The target is an acylphosphatase from Galdieria, possibly a single domain of the full protein. The site is formed by a glutamate-rich helix, the loop that follows it, and a loop and strand near the C-terminus, with an earlier loop at one edge.

Target sequence: MAGFILSSGLGSGSCGRLVLATGATVMCRSKPIAAVALKIFGRVQGVCYRASAAEKAEELNLVGWVRNNRDGTVEAEAQGTCDNLKLFVEWCKQGPDIAKVTKVEEQWKDIDTLDYSSFRVERTV

Starting nanobody: QVQLQESGGGLVQPGGSLRLSCAASGSVSSIRYMGWYRQPPGKQREWVATINSYGQTLYADSVKGRFAISRDNAKNTVYLQMNDLKPEDTAVYYCNASTRSEESWGQGTQVTVSS

This is the structural model for those sequences.
Amino acid sequence: MAGFILSSGLGSGSCGRLVLATGATVMCRSKPIAAVALKIFGRVQGVCYRASAAEKAEELNLVGWVRNNRDGTVEAEAQGTCDNLKLFVEWCKQGPDIAKVTKVEEQWKDIDTLDYSSFRVERTV
Amino acid sequence: QVQLQESGGGLVQPGGSLRLSCAASGSVSSIRYMGWYRQPPGKQREWVATINSYGQTLYADSVKGRFAISRDNAKNTVYLQMNDLKPEDTAVYYCNASTRSEESWGQGTQVTVSS
């Protein structure tokens, strides 16, 4: 039995180490708020992904940003409660109806404060 | 354009209470988030609380349980109820409002917690 008590119902997620049996890598353990950095792959540009993500982030009281990358991916950072960030990541795996998301890479960290005042749509980089 | 005016600051003893107000005017229907930030003497501005257009709230750890953010949509006003004030809460408090593309800041109101 691994010693990380992180099986909080999030699917298999990105790994640090699986699980096997149940070893999740979700890191929202010590602080009420967290940040997640996302890289989103698939047919995700030209499909209103960024605007839809900003709407969803507001619904979940999350702050941060989302942008298109020139390599065809969408990149984002979101900050807020761990529970609402988990909901946001699950939404990102689907995206708006016309998107075709194939992979979402996630990097989580605990934070002490919000670094943004809103969730913004940024320019393509 | 959104303009913000804070009020309600002042001098209070430890353990006391204050209520800050932030009245928004201008293009208020486009506001998605409002929040309170503070700048203690000699320190950088730090986040205190956020409320979104759905009424959901979020607080910094240092104020959770003592401060409450709320809004009155009819008055386009956001409040920060500050209870059990401590000397470390001494700061200039700034209201912020954000749309999807822009943010506005008030001029700040001084809160001093001192014996």

Numbering runs sequentially along each chain, not by an antibody scheme. Every structure and outcome here comes from prediction, and none has been measured. Each round makes its swaps in the template, meaning the best nanobody so far, and is compared with it.

At the start, the binder's CDR1 and CDR2 gather around target Glu58 and Asn61, while CDR3 hydrogen-bonds to target Ser117. Framework Trp47 rests on target Thr113 and Leu114, and framework Asp61 on target Pro32.

## Round 1

Tyr33→Val in CDR1 with Tyr54→Phe in CDR2 gives a large predicted loss. In the template, Tyr33 lies against target Glu58, Leu62, Val63 and Ser118 and hydrogen-bonds to the Leu62 backbone, while Tyr54 covers target Glu58 and Glu59. The variant has no reliable placement. Valine may be too short to span that patch, though the swaps cannot be judged separately.

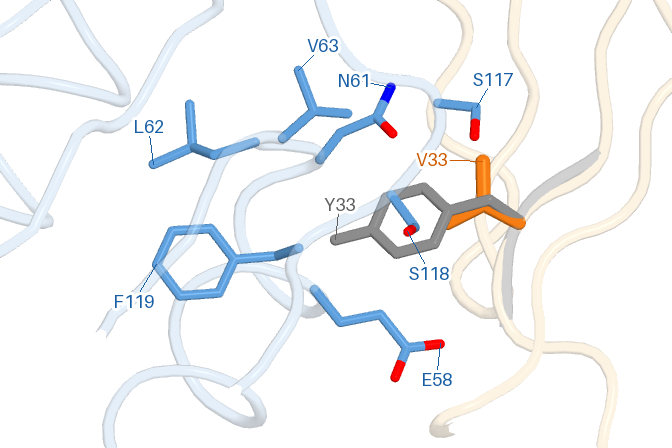
Tyr33→Val overlaid on the earlier pose, with the old side chain gray, the new one orange, and target residues including Glu58, Leu62 and Val63 blue. In every panel, a dashed line is a polar contact in that particular model; the text goes by what most predictions agree on, which may be fewer bonds.

## Round 2

Thr57→Ser and Leu58→Trp, both in CDR2, also bring a large predicted loss. Thr57 only grazes target Asn61, but Leu58 makes a hydrophobic contact with target Ile33 and Leu114. No convincing complex emerges, perhaps because tryptophan is too bulky for that spot.

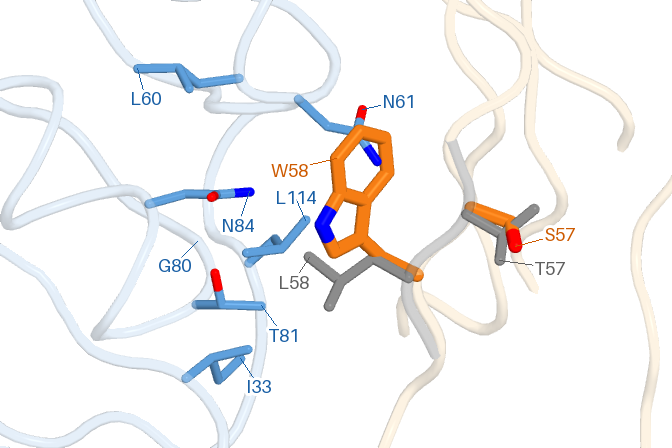
Thr57→Ser and Leu58→Trp overlaid on the earlier pose, near target Ile33, Asn61 and Leu114.

## Round 3

Gln56→Ser in CDR2 yields a large predicted gain. Glutamine hydrogen-bonds to the backbone of target Glu59 and, through its own backbone, to target Asn61, which it also leans on. Serine keeps just the packing against Asn61. Losing hydrogen bonds does not explain an improvement, but a short side chain may let the loop sit more comfortably. This variant becomes the template.

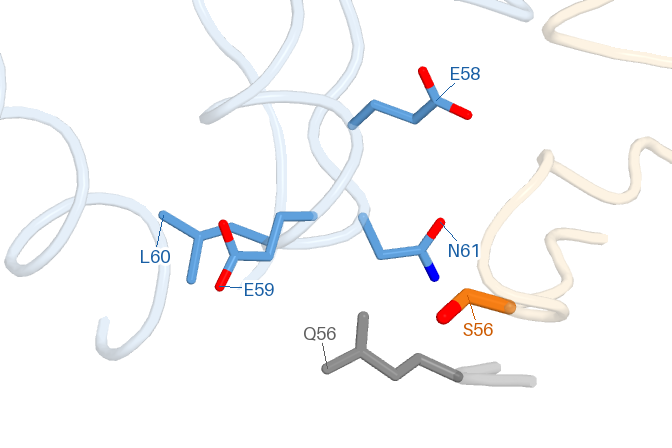
Gln56→Ser beside target Glu59 and Asn61.

## Round 4

Pairing Asn52→Phe with Ser56→Phe in CDR2 produces a large predicted loss. Asn52 hydrogen-bonds to the backbone of target Glu58, and Ser56 sits against target Asn61. Phenylalanine side chains cannot supply that bond and may crowd this polar corner, and the binder's position becomes uncertain.

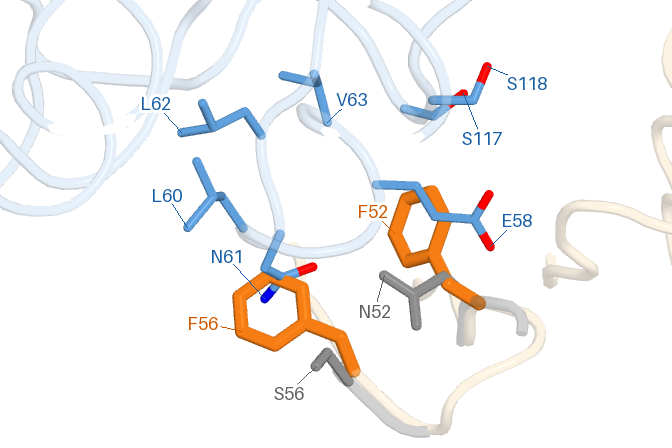
Asn52→Phe and Ser56→Phe overlaid on the earlier pose, near target Glu58 and Asn61.

## Round 5

Ser56→Gln returns, joined by Ser101→Phe in CDR3, for a large predicted loss. Gln56 still rests on target Asn61 and adds a backbone hydrogen bond to it. Phe101 merely brushes target Arg120 and Val121, where serine brushes Arg120 alone. Given round 3, the glutamine could account for the drop without any harm from the ring.

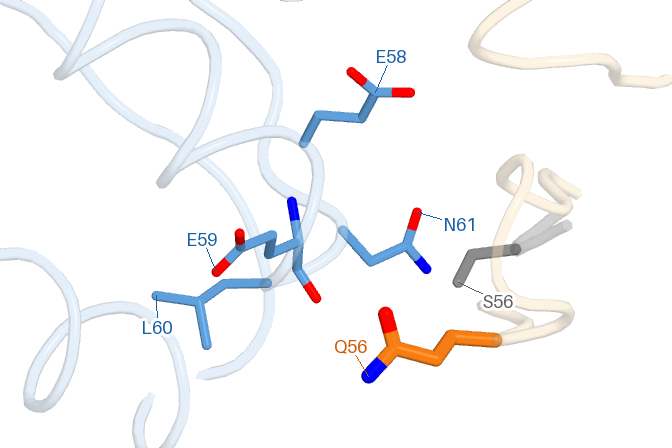
Ser56→Gln beside target Glu59 and Asn61.

## Round 6

A large predicted loss follows Tyr54→Gly with Ser56→Asp. In the current template, Tyr54 hydrogen-bonds to target Glu55 and lies over Glu58 and Glu59, while Ser56 meets target Asn61. The variant finds no dependable pose. Glycine strips away the ring and aspartate brings negative charge toward an acidic helix, so either could be responsible.

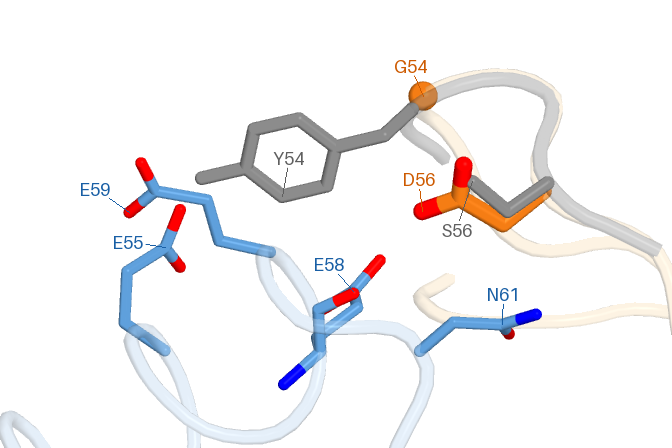
Tyr54→Gly and Ser56→Asp overlaid on the earlier pose, near target Glu55, Glu58, Glu59 and Asn61.

## Round 7

Arg32→Tyr, alone in CDR1, causes a large predicted loss. Arginine lies along target Glu58 and forms a salt bridge with it. With tyrosine the complex cannot be modelled with confidence, suggesting that a neutral ring is a poor substitute for a flexible, positive side chain here.

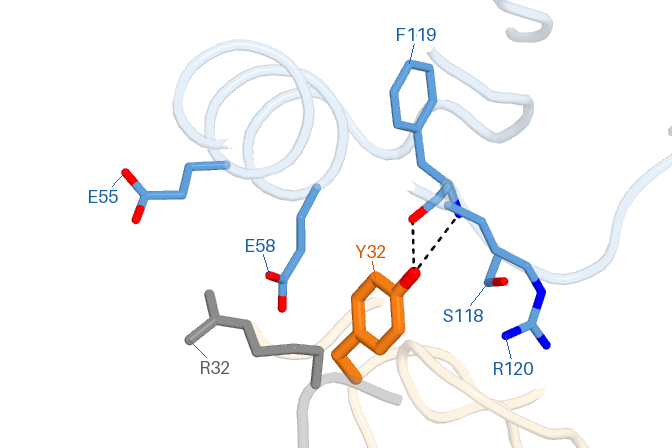
Arg32→Tyr near target Glu55 and Glu58.

## Round 8

Ser56→Gln with Glu102→Thr in CDR3 comes out as a clear predicted loss. Gln56 regains its original hydrogen bonds to target Glu59 and Asn61, and binder Tyr33 now reaches Asn61 too. Thr102 gives up glutamate's faint contact with target Arg120. As in round 3, glutamine's extra bonds accompany the poorer design, leaving the threonine's effect unknown.

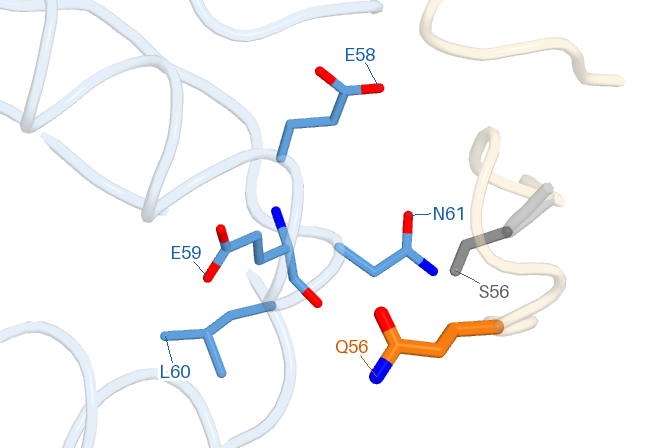
Ser56→Gln with target Glu58, Glu59 and Asn61.

## Round 9

Arg32→Val on its own is a clear predicted loss. Valine still touches target Glu58, but the salt bridge disappears, as does the hydrogen bond from binder Ser53 to that glutamate. New packing by binder Tyr33 on target Asn61 and binder Arg100 on Glu58 does not compensate. Both replacements for Arg32 remove its charge and both do worse, which points to the salt bridge as valuable.

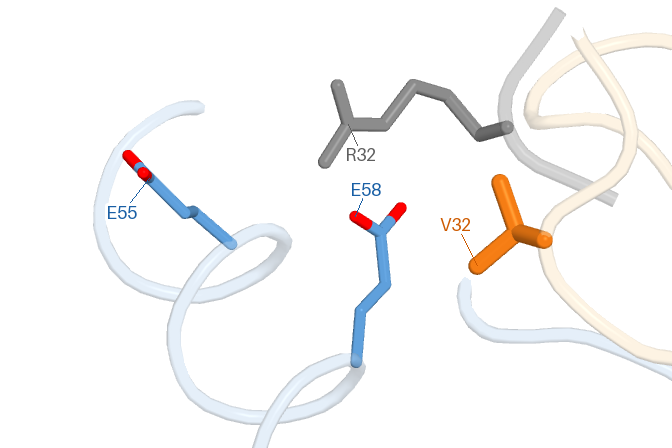
Arg32→Val near target Glu55 and Glu58.

## Round 10

Combining Ser56→Gln with Ser101→Thr leads to a large predicted loss. Position 56 still packs against target Asn61, and position 101 still skims target Arg120. Framework Tyr37 even gains contact with target Ser117 and a hydrogen bond to the target's Tyr116 backbone. These contacts do not account for the result, though it matches the earlier showings of Gln56.

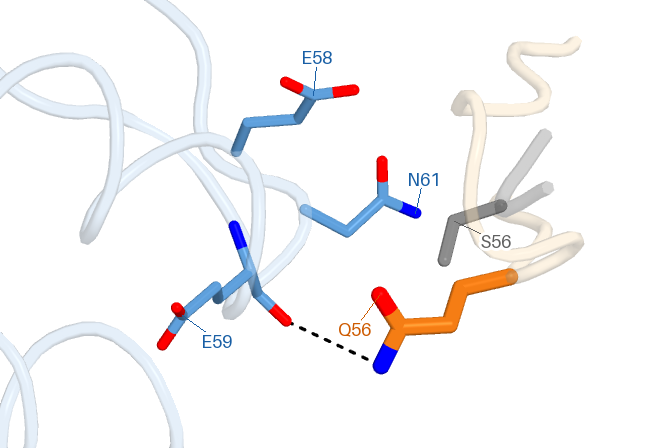
Ser56→Gln next to target Glu58, Glu59 and Asn61.

## Round 11

With Tyr33→His and, in CDR3, Arg100→Tyr, the predicted loss is large. The template's Tyr33 rests on target Glu58 and Ser118, while Arg100 lies on target Ala54 and forms salt bridges with Glu55 and Glu58. No trustworthy pose remains. Removing a positive charge from the acidic helix is a plausible cause, but the smaller, more polar histidine ring may contribute.

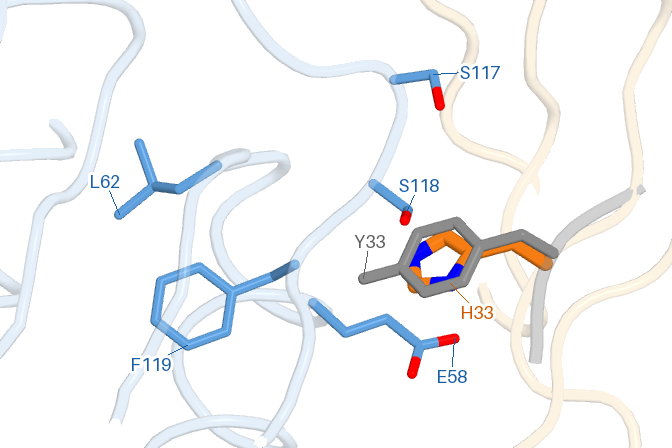
Tyr33→His near target Glu58, Leu62 and Ser118.

## Round 12

Tyr33→Met plus Asn52→Tyr results in a large predicted loss, again without a settled placement. Methionine replaces the flat ring against target Glu58 and Ser118 with a flexible chain, and tyrosine replaces the amide that bonds to the Glu58 backbone. As in round 4, an aromatic at position 52 may be too big, although neither round tests it alone.

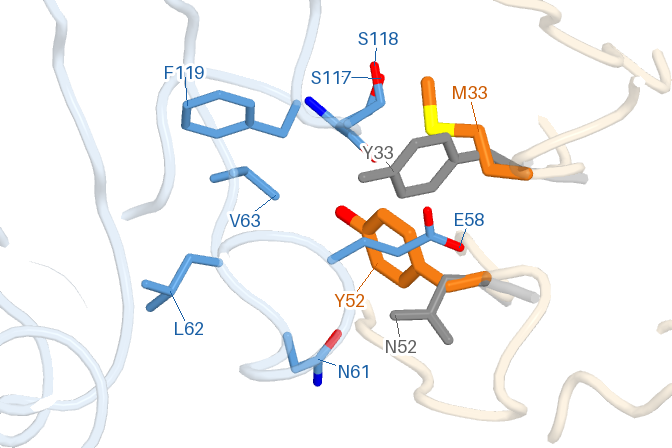
Tyr33→Met and Asn52→Tyr overlaid on the earlier pose, near target Glu58, Asn61 and Ser118.

## Round 13

Tyr33→Phe with Thr99→Ser in CDR3 delivers a clear predicted gain. Where tyrosine meets target Glu58 and Ser118, phenylalanine also reaches Asn61, Leu62 and Val63. Thr99 has no lasting contact, whereas Ser99 hydrogen-bonds through its backbone to target Ser118. Binder Arg100 gains packing on Glu58, and binder Ser53 loses its bond there.

Dropping the hydroxyl may seat the ring better on a partly hydrophobic patch, and serine may let CDR3 approach more closely. The credit cannot be divided, and both swaps enter the template.

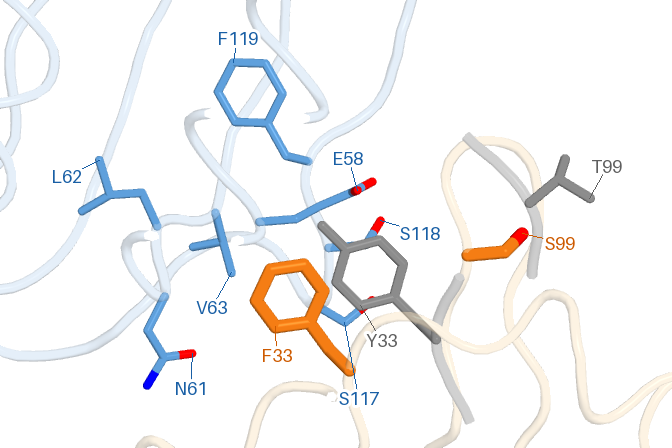
Tyr33→Phe and Thr99→Ser with target Glu58, Leu62, Val63 and Ser118.

## Round 14

Thr50→Tyr and Thr57→Asn in CDR2 amount to a large predicted loss. Both threonines lie at the fringe of target Asn61, with Thr50 also near target Leu114, and the variant cannot be placed reliably. Such light contacts explain little, though tyrosine may need more room than position 50 offers.

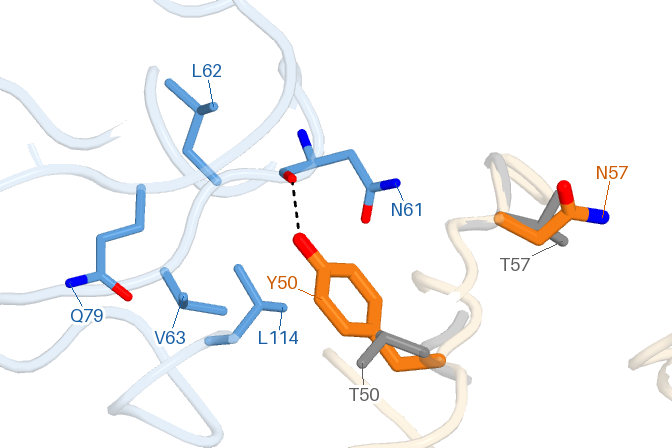
Thr50→Tyr and Thr57→Asn near target Asn61 and Leu114.

## Round 15

For Phe33→Gly with Asn96→His in CDR3, the outcome is a clear predicted loss. Glycine abandons the ring's broad footprint and only grazes target Ser117 and Ser118. His96 packs against and hydrogen-bonds to Ser117, which asparagine scarcely reaches.

The framework picks up contacts, with Tyr37 bonding to target Tyr116 and Ser117, and Trp47 touching target Ile33. However, binder Arg32 loses packing on target Glu58, and binder Asn52 and Ser56 lose contacts with target Asn61. The additions apparently cannot offset the thinner coverage of the helix and its following loop.

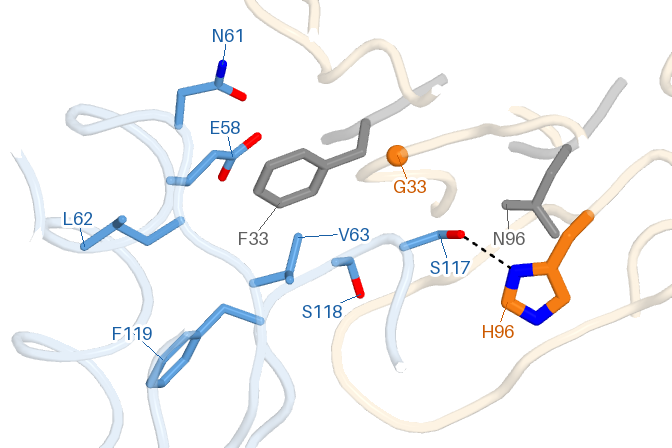
Phe33→Gly and Asn96→His with target Glu58, Val63, Ser117 and Ser118.

## Round 16

Two CDR3 swaps, Ser98→Ala and Ser101→Tyr, make a clear predicted gain. Ala98 loses serine's hydrogen bond to target Ser117 but stays packed against Ser117 and Ser118. Tyr101 keeps the backbone hydrogen bond to target Arg120 and adds packing on Val121, while binder Arg100 gains its own backbone bond to Arg120. A ring resting on valine may steady CDR3 along this strand, though neither swap is isolated. The template takes both.

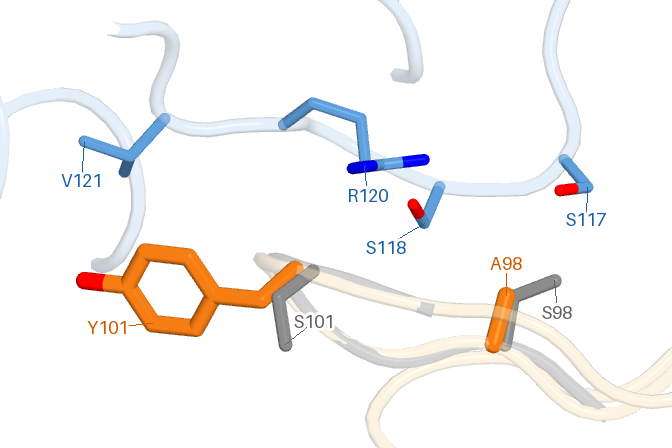
Ser98→Ala and Ser101→Tyr with target Ser117, Ser118, Arg120 and Val121.

## Round 17

Ser56→Glu together with Tyr101→Thr incurs a large predicted loss. Glu56 keeps serine's packing and backbone bond with target Asn61, but puts a longer, negative side chain near target Glu59. Thr101 retains the backbone bond to target Arg120 yet leaves Val121, and binder Arg100 loses its bond to Arg120. Charge repulsion, a looser CDR3, or both could be at work.

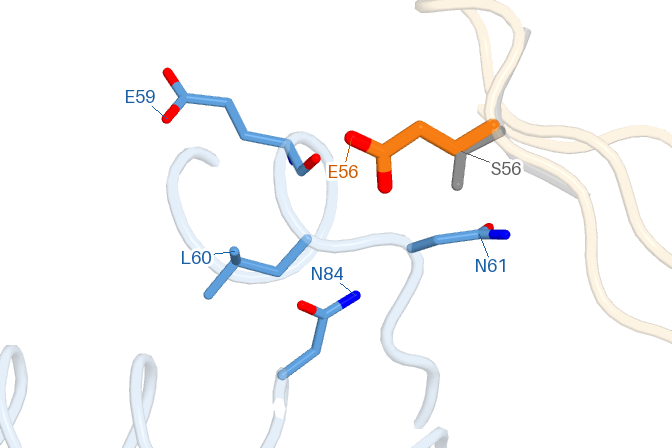
Ser56→Glu near target Glu59 and Asn61.

## Round 18

Thr50→Val and Leu58→Phe register a large predicted loss, with no credible pose. Valine removes a hydroxyl near target Asn61 and Leu114, and phenylalanine enlarges the side chain against target Ile33 and Leu114. Together with round 2, this suggests limited room at binder position 58, though a second swap clouds both results.

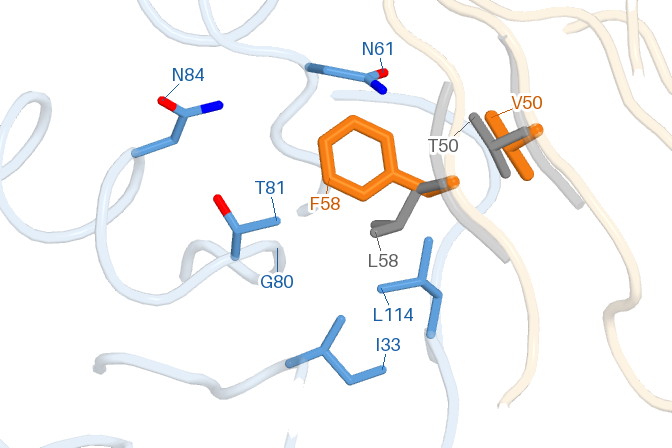
Thr50→Val and Leu58→Phe overlaid on the earlier pose, near target Ile33, Asn61 and Leu114.

## What the target wants

The best design is the round 16 template, carrying Tyr33→Phe, Gln56→Ser, Ser98→Ala, Thr99→Ser and Ser101→Tyr. It shows a large predicted gain over the start, and its interface is modelled with confidence.

Final nanobody: QVQLQESGGGLVQPGGSLRLSCAASGSVSSIRFMGWYRQPPGKQREWVATINSYGSTLYADSVKGRFAISRDNAKNTVYLQMNDLKPEDTAVYYCNAASRYEESWGQGTQVTVSS

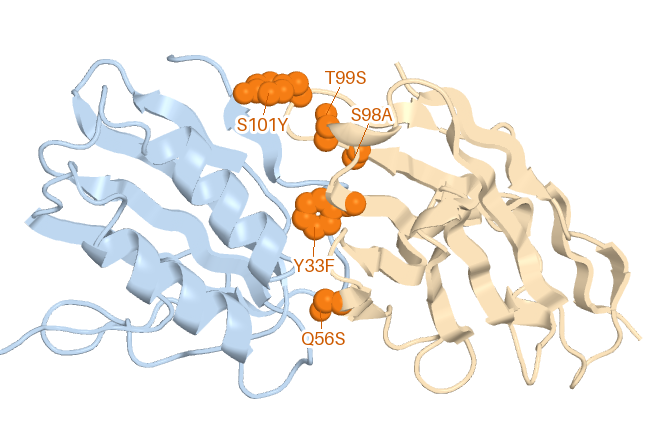
The final complex, with the target pale blue, the binder pale orange, and side chains that differ from the start as orange spheres.

The predictions favor positive charge facing target Glu58, supplied by binder Arg32 and Arg100. Around it, they favor Phe33 spread over target Leu62 and Val63, Asn52 bonding to the helix backbone, Tyr54 across the glutamates, and a small, neutral Ser56 beside target Asn61. Binder Leu58 and Trp47 provide hydrophobic cover for target Leu114.

In CDR3, the favored arrangement puts small residues at 98 and 99 against target Ser117 and Ser118, with Glu103 bonding to Ser117. Arg100 and Tyr101 then follow target Arg120 and Val121 through backbone hydrogen bonds and packing.

The firmest predicted lessons, from single swaps, are to keep Arg32 and to prefer serine over glutamine at 56. Paired swaps argue more tentatively against acidic or bulky residues at 56, aromatics at 52 and 58, replacing Thr50 or Thr57, and giving up the six-membered ring at 33. Extra hydrogen bonds alone are no sign of a better design on this surface.